Scientist: Which surface does the binder cover on this target, the lysozyme inhibitor LprI-like N-terminal domain-containing protein?

The target sequence is: MHHQPWIFGLAVTLLLGVGGGSSAARAAPLDCSHIELSEQVDRCAQQDKERADNALNQSYQALLERVHNLYPRSLLQEQEYLGKLKNAQRAWIKYRDSTCVLEAFEVAPGKPAHVTLINRCVTRLSNERSRYLEQLLPQ

The starting nanobody is: EVQLVESGGGLVQTGGSLRLSCTASGSIFSFVLMGWYRQVPGTQYELVAGISSSGSAKYEDSVKGRFTISRDNAKNTLYLQMNSLKPEDTGMYYCAGWDVKGFEDSWGQGTQVTVSS

Colleague: It covers a mostly helical surface, where leucines and other hydrophobic side chains lie among polar and charged ones. All structures and effects on binding here are computed, not measured. Numbering is sequential along each chain, with no antibody scheme. Each trial is compared with the parent sequence, meaning the best design so far.

Scientist: What does K58→N do in CDR2, the nanobody's second binding loop?

Colleague: Predicted affinity is about unchanged, so the starting design remains the parent sequence. Neither version has a reliable placement on the target, which leaves no contacts to interpret.

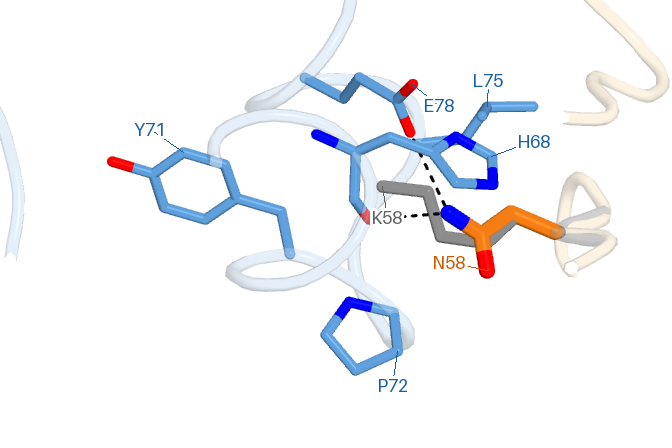
K58→N near target H68, P72 and E78, with the old binder laid onto the new pose, the old side chain gray, the new one orange and target residues blue. These views use one predicted model apiece and draw its polar contacts as dashes; the text counts only contacts that most of the models share.

Scientist: And S56→T, in the same loop?

Colleague: It is predicted to boost binding and is carried forward. The nanobody now takes a well-defined position, with T56 resting against target H68 and making a backbone hydrogen bond to it. Threonine's extra methyl may help the loop settle, but without a reliable earlier pose that is tentative.

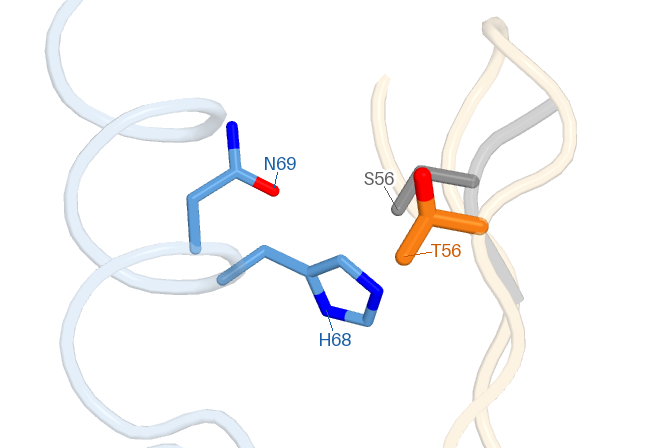
S56→T beside target H68 and N69.

Scientist: What about D99→A in CDR3?

Colleague: Predicted affinity increases, and A99 joins the parent sequence. Both residues only graze target Y60, but the binder's neighbouring V100 gains contact with target N57. The benefit may be indirect, with removal of the aspartate letting the loop sit differently.

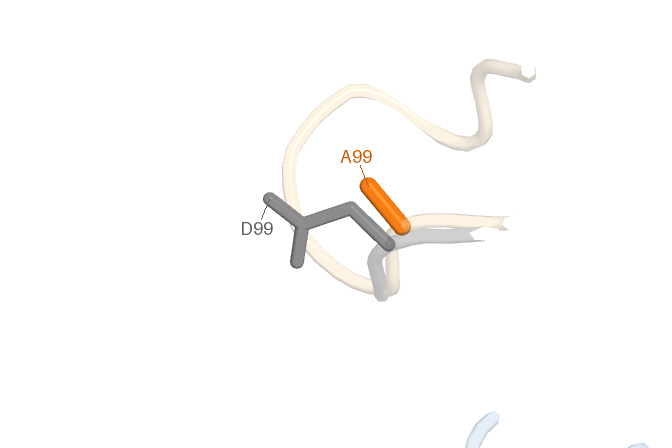
D99→A, with no target residue close enough to be drawn.

Scientist: How does W98→Y fare next door?

Colleague: It is predicted to be tolerated, without a clear gain, so W98 stays. Either aromatic side chain lies against target L82, suggesting that the smaller ring is enough there. Elsewhere, binder K58 loses its contact with target P72 at little apparent cost.

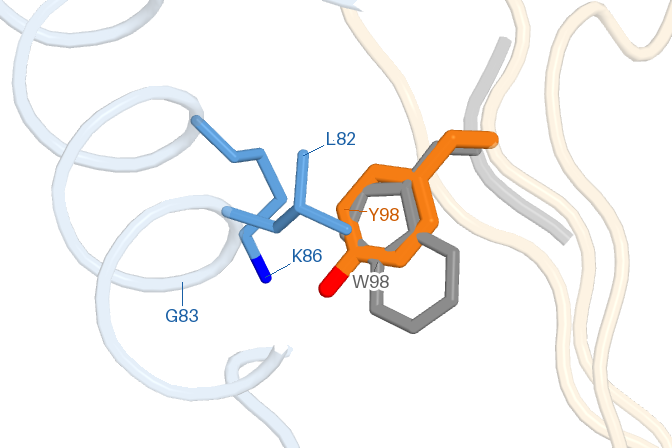
W98→Y with target L82, G83 and K86.

Scientist: What happens with L33→K in CDR1?

Colleague: That is predicted to diminish binding sharply, and it is dropped. L33 nestles among target L64, H68 and L82, whereas the lysine variant has no dependable pose. A likely reason is that this largely hydrophobic patch cannot compensate for taking a charged group out of water.

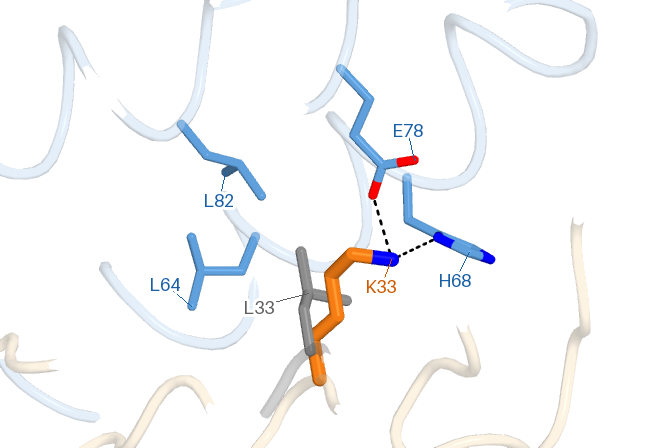
L33→K among target L64, H68, E78 and L82.

Scientist: And S52→Y in CDR2?

Colleague: It is expected to hurt badly, so S52 is kept. Serine sits against target H68. Tyrosine does too, adding a hydrogen bond to target E78, while binder K58 gains one to H68. But the pose shifts: binder L33 loses contact with target H68 and L82, and T56 loses its backbone bond to H68. The large ring seems to displace contacts worth more than those it brings.

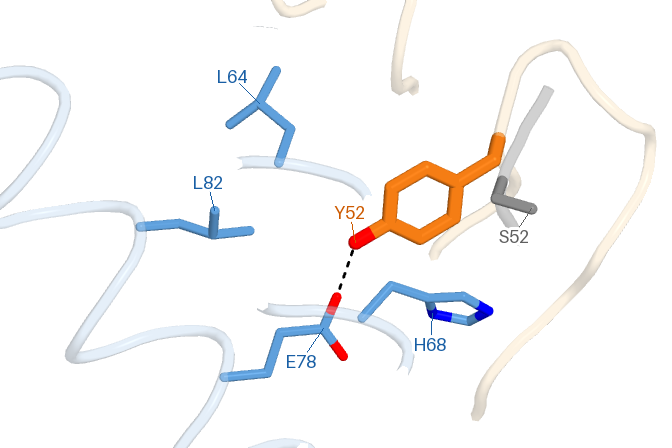
S52→Y with target L64, H68, E78 and L82.

Scientist: What does E104→W do in CDR3?

Colleague: Predicted affinity decreases, and the parent sequence stands. Glutamate forms a salt bridge with target R90, while tryptophan only leans on that arginine. Binder framework residue Y45 also loses its backbone hydrogen bond to target Q79. The bulky ring may disturb the fit, though this trial cannot separate added size from lost charge.

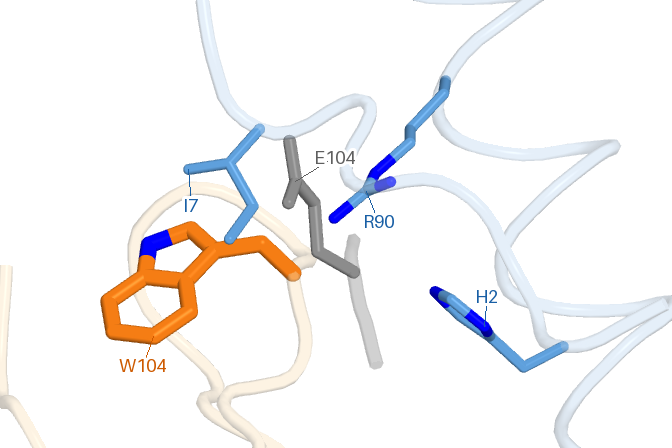
E104→W with target H2, I7 and R90.

Scientist: What about K58→N + W98→Y + A99→Y + E104→G, across CDR2 and CDR3?

Colleague: Together they are predicted to boost binding greatly, and all four enter the parent sequence. N58 gives up lysine's salt bridge with target E78 and its hydrogen bond to the Y71 backbone. It keeps the bond to the target's H68 backbone, adds another to H68, and still lies against H68, P72 and L75.

In CDR3, Y98 reaches target K86 as well as L82, while Y99, like alanine, hardly meets target Y60. G104 loses the salt bridge with target R90, but binder G102 gains a backbone hydrogen bond to that arginine, perhaps because glycine lets the loop bend. No single substitution can take the credit, and those at 58 and 98 each look neutral alone in their earlier backgrounds.

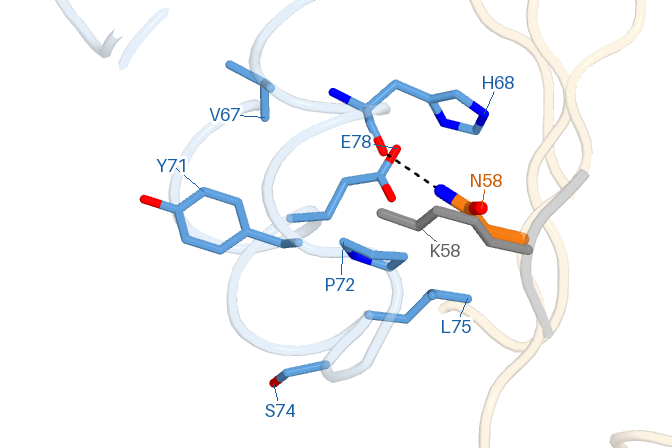
K58→N with target H68, Y71, P72, L75 and E78.

Scientist: How does V100→T turn out in CDR3?

Colleague: Predicted binding holds about steady, and V100 stays. Valine fits against target N57, Y60 and Q61, whereas the similarly shaped but more polar threonine only brushes N57 and Q61. The contacts do not explain why that loss costs so little.

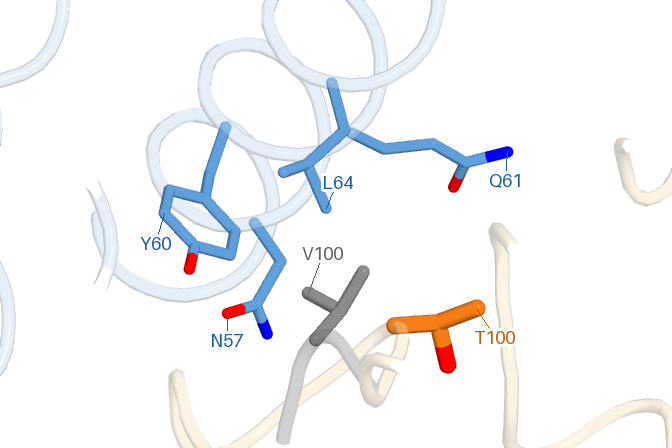
V100→T near target N57, Y60 and Q61.

Scientist: And G102→D, further along that loop?

Colleague: It is predicted to be tolerated but is not adopted. The backbone hydrogen bond to target R90 disappears, and aspartate scarcely reaches the arginine despite their opposite charges. Binder V100 also loses contact with target Y60. Neither interaction appears indispensable.

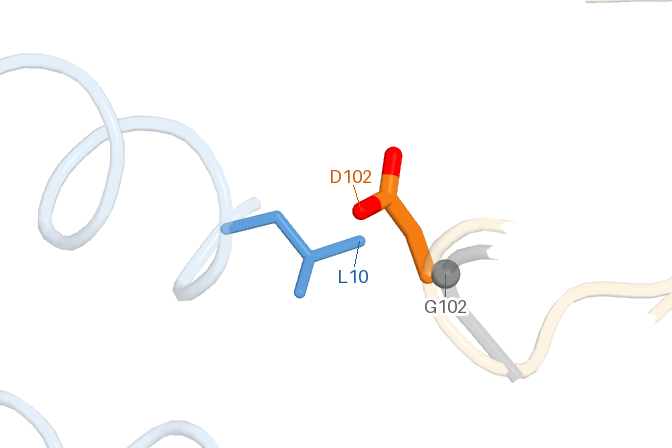
G102→D near target L10, with the old binder laid onto the new pose.

Scientist: What does the reversal T56→S do?

Colleague: Predicted affinity barely moves, so T56 remains. Serine keeps the backbone hydrogen bond to target H68 but loses the packing, while binder N58 gains a hydrogen bond to target E78. The methyl group may matter less now that other parts of the interface have changed.

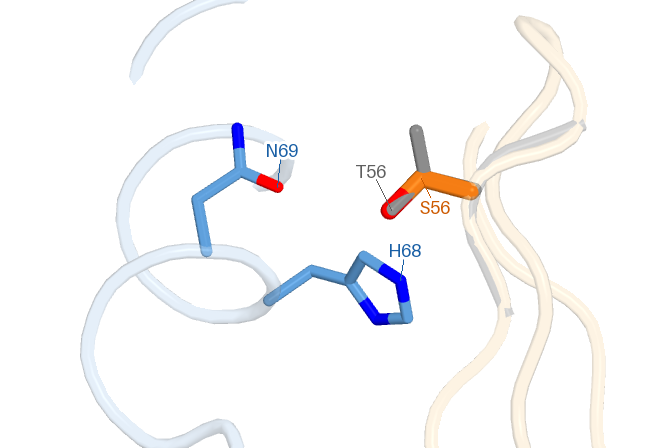
T56→S beside target H68 and N69.

Scientist: What about I51→L in CDR2?

Colleague: It is expected to neither help nor hurt, and I51 is retained. Both isomers make only glancing contact with target H68, so moving the side chain's branch probably changes little that the target encounters.

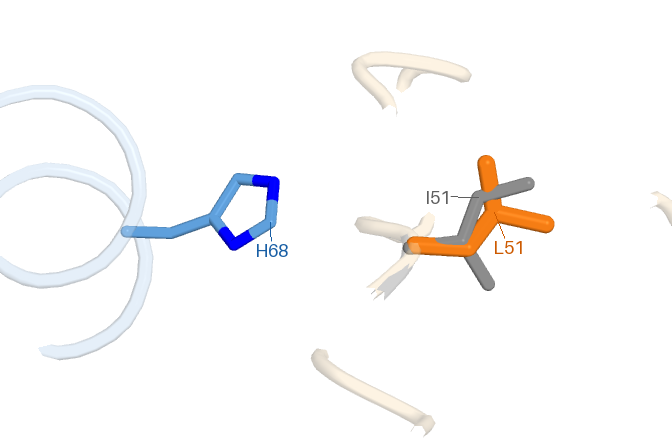
I51→L near target H68.

Scientist: How does L33→F + T56→N + F103→Q + G104→D fare, spanning all three loops?

Colleague: The set is predicted to be severely damaging and is discarded. In the parent sequence, L33 occupies the patch around target L64 and L82, T56 holds target H68, and G104 skims target K86 and R90. F103 sits against target L56, Y60, Q89 and I93. The variant cannot be placed reliably. Crowding at 33 or a polar amide in place of the ring at 103 could be responsible, but neither is isolated.

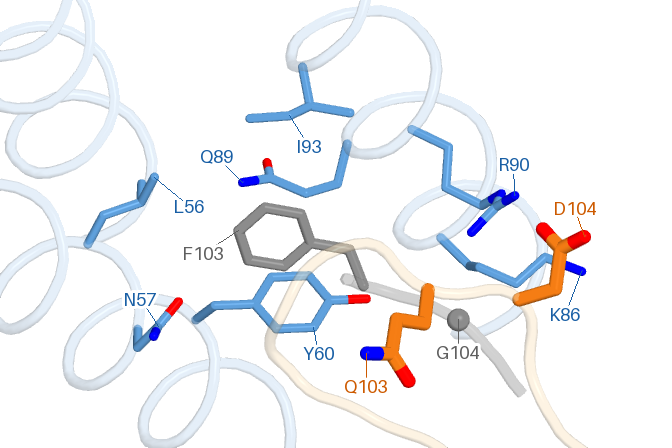
F103→Q + G104→D near target L56, Y60, K86, R90 and I93, with the variant laid onto the earlier design's pose.

Scientist: And T56→H in CDR2?

Colleague: No real change in binding is predicted, so threonine stays. Histidine preserves both the packing and the backbone bond at target H68, and adds a hydrogen bond to target N69. Such a bond may gain little because both partners must give up bonds to water.

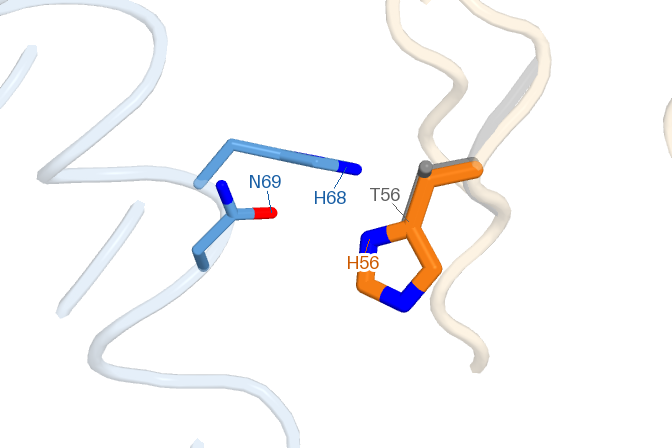
T56→H beside target H68 and N69.

Scientist: What comes of V32→Y + G50→E + V100→L + D105→Y?

Colleague: Predicted affinity decreases steeply, and none is kept. In the parent sequence, V32 of CDR1 lies along target Q61, L64 and E65, and G50 of CDR2 just reaches target H68 and L75. In CDR3, V100 meets target N57, Y60 and Q61, and D105 forms a salt bridge with target K86. The variant has no trustworthy pose. Every substitution adds bulk, so crowding is plausible, as is a penalty from the altered charges.

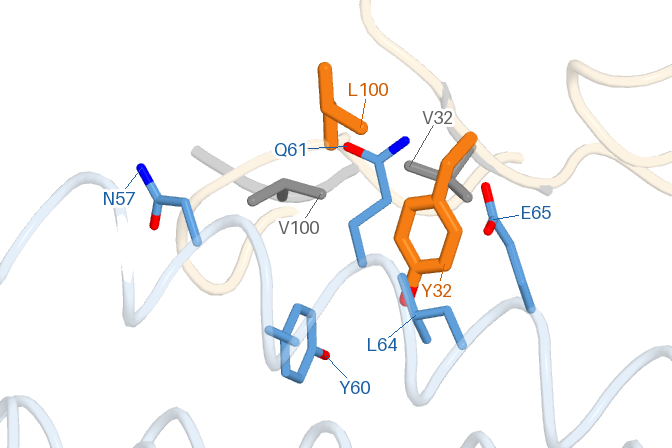
V32→Y + V100→L near target N57, Y60, Q61, L64 and E65, with the variant laid onto the earlier design's pose.

Scientist: What does Y59→F do in CDR2?

Colleague: It is predicted to be neutral, leaving Y59 in place. Either ring has only marginal contact with target P72 and L75, which suggests that the hydroxyl contributes little to the interface.

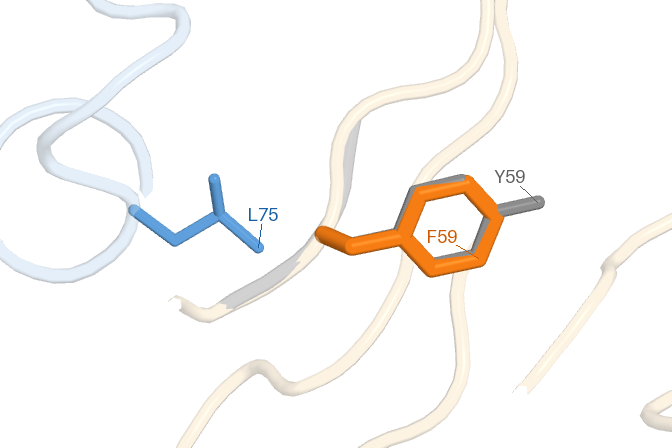
Y59→F near target L75.

Scientist: And A57→D + N58→Y + Y98→M + F103→V, in CDR2 and CDR3?

Colleague: That combination is expected to hurt greatly, so the parent sequence is unchanged. A57 is peripheral, but N58 hydrogen bonds to target H68, Y98 rests on target L82 and K86, and F103 covers the patch around target Y60 and I93. No convincing pose survives. Losing the asparagine's bonds or the two CDR3 rings could explain it, though their shares are unknown.

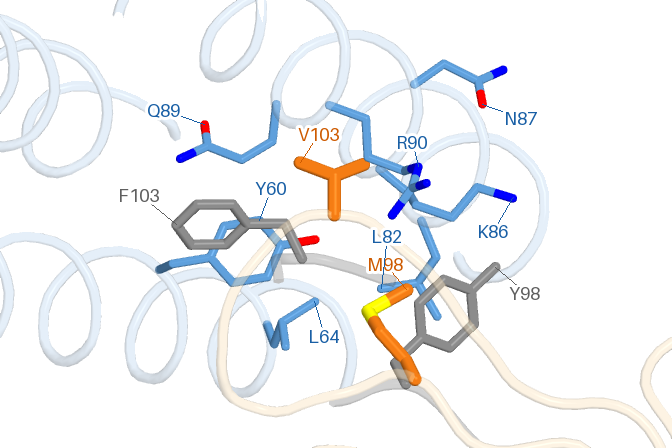
F103→V + Y98→M near target Y60, L82, K86 and Q89, with the variant laid onto the earlier design's pose.

Scientist: What about F103→Y in CDR3?

Colleague: It is predicted to be tolerated, with no clear advantage, and F103 stays. Tyrosine keeps the contacts with target L56, Y60, Q89 and I93 and adds a hydrogen bond to target N57. The shared aromatic ring probably does most of the work.

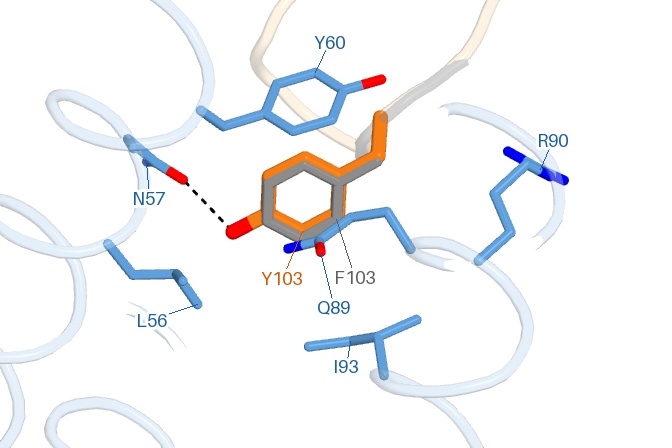
F103→Y among target L56, N57, Y60, Q89 and I93.

Scientist: Which design is best overall?

Colleague: The one carrying S56→T + K58→N + W98→Y + D99→Y + E104→G. It is predicted to bind far better than the start, with a confidently modelled interface.

Its sequence is: EVQLVESGGGLVQTGGSLRLSCTASGSIFSFVLMGWYRQVPGTQYELVAGISSSGTANYEDSVKGRFTISRDNAKNTLYLQMNSLKPEDTGMYYCAGYYVKGFGDSWGQGTQVTVSS

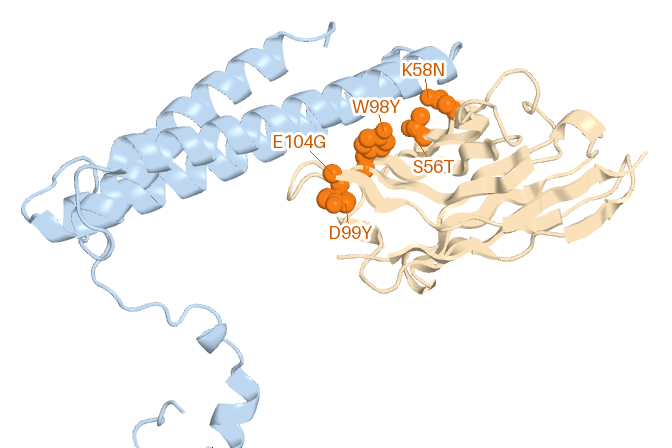
The whole final complex, with the target pale blue, the binder pale orange and side chains that differ from the start as orange spheres.

Scientist: So what does this target want from a binder?

Colleague: The predictions favor covering two largely hydrophobic patches: leucine at binder position 33 against target L64, H68 and L82, and phenylalanine or tyrosine at 103 against target L56, Y60, Q89 and I93. An aromatic residue at 98 also covers target L82. Around target H68, the favored design has asparagine at 58 and a backbone hydrogen bond from 56, where threonine, serine and histidine all serve in that background.

Binder V32 and V100 add packing, D105 pairs with target K86, and framework Y37, Y45 and L47 meet target Q79, although no trial shows any of them to be individually essential. Glycine at 104 is favored as part of a combination.

The predictions argue against lysine at 33, bulky rings at 52 or 104, and aspartate at 99, and they suggest caution in replacing several packing residues at once. Extra hydrogen bonds alone bring little predicted gain, so preserving the hydrophobic fit comes first.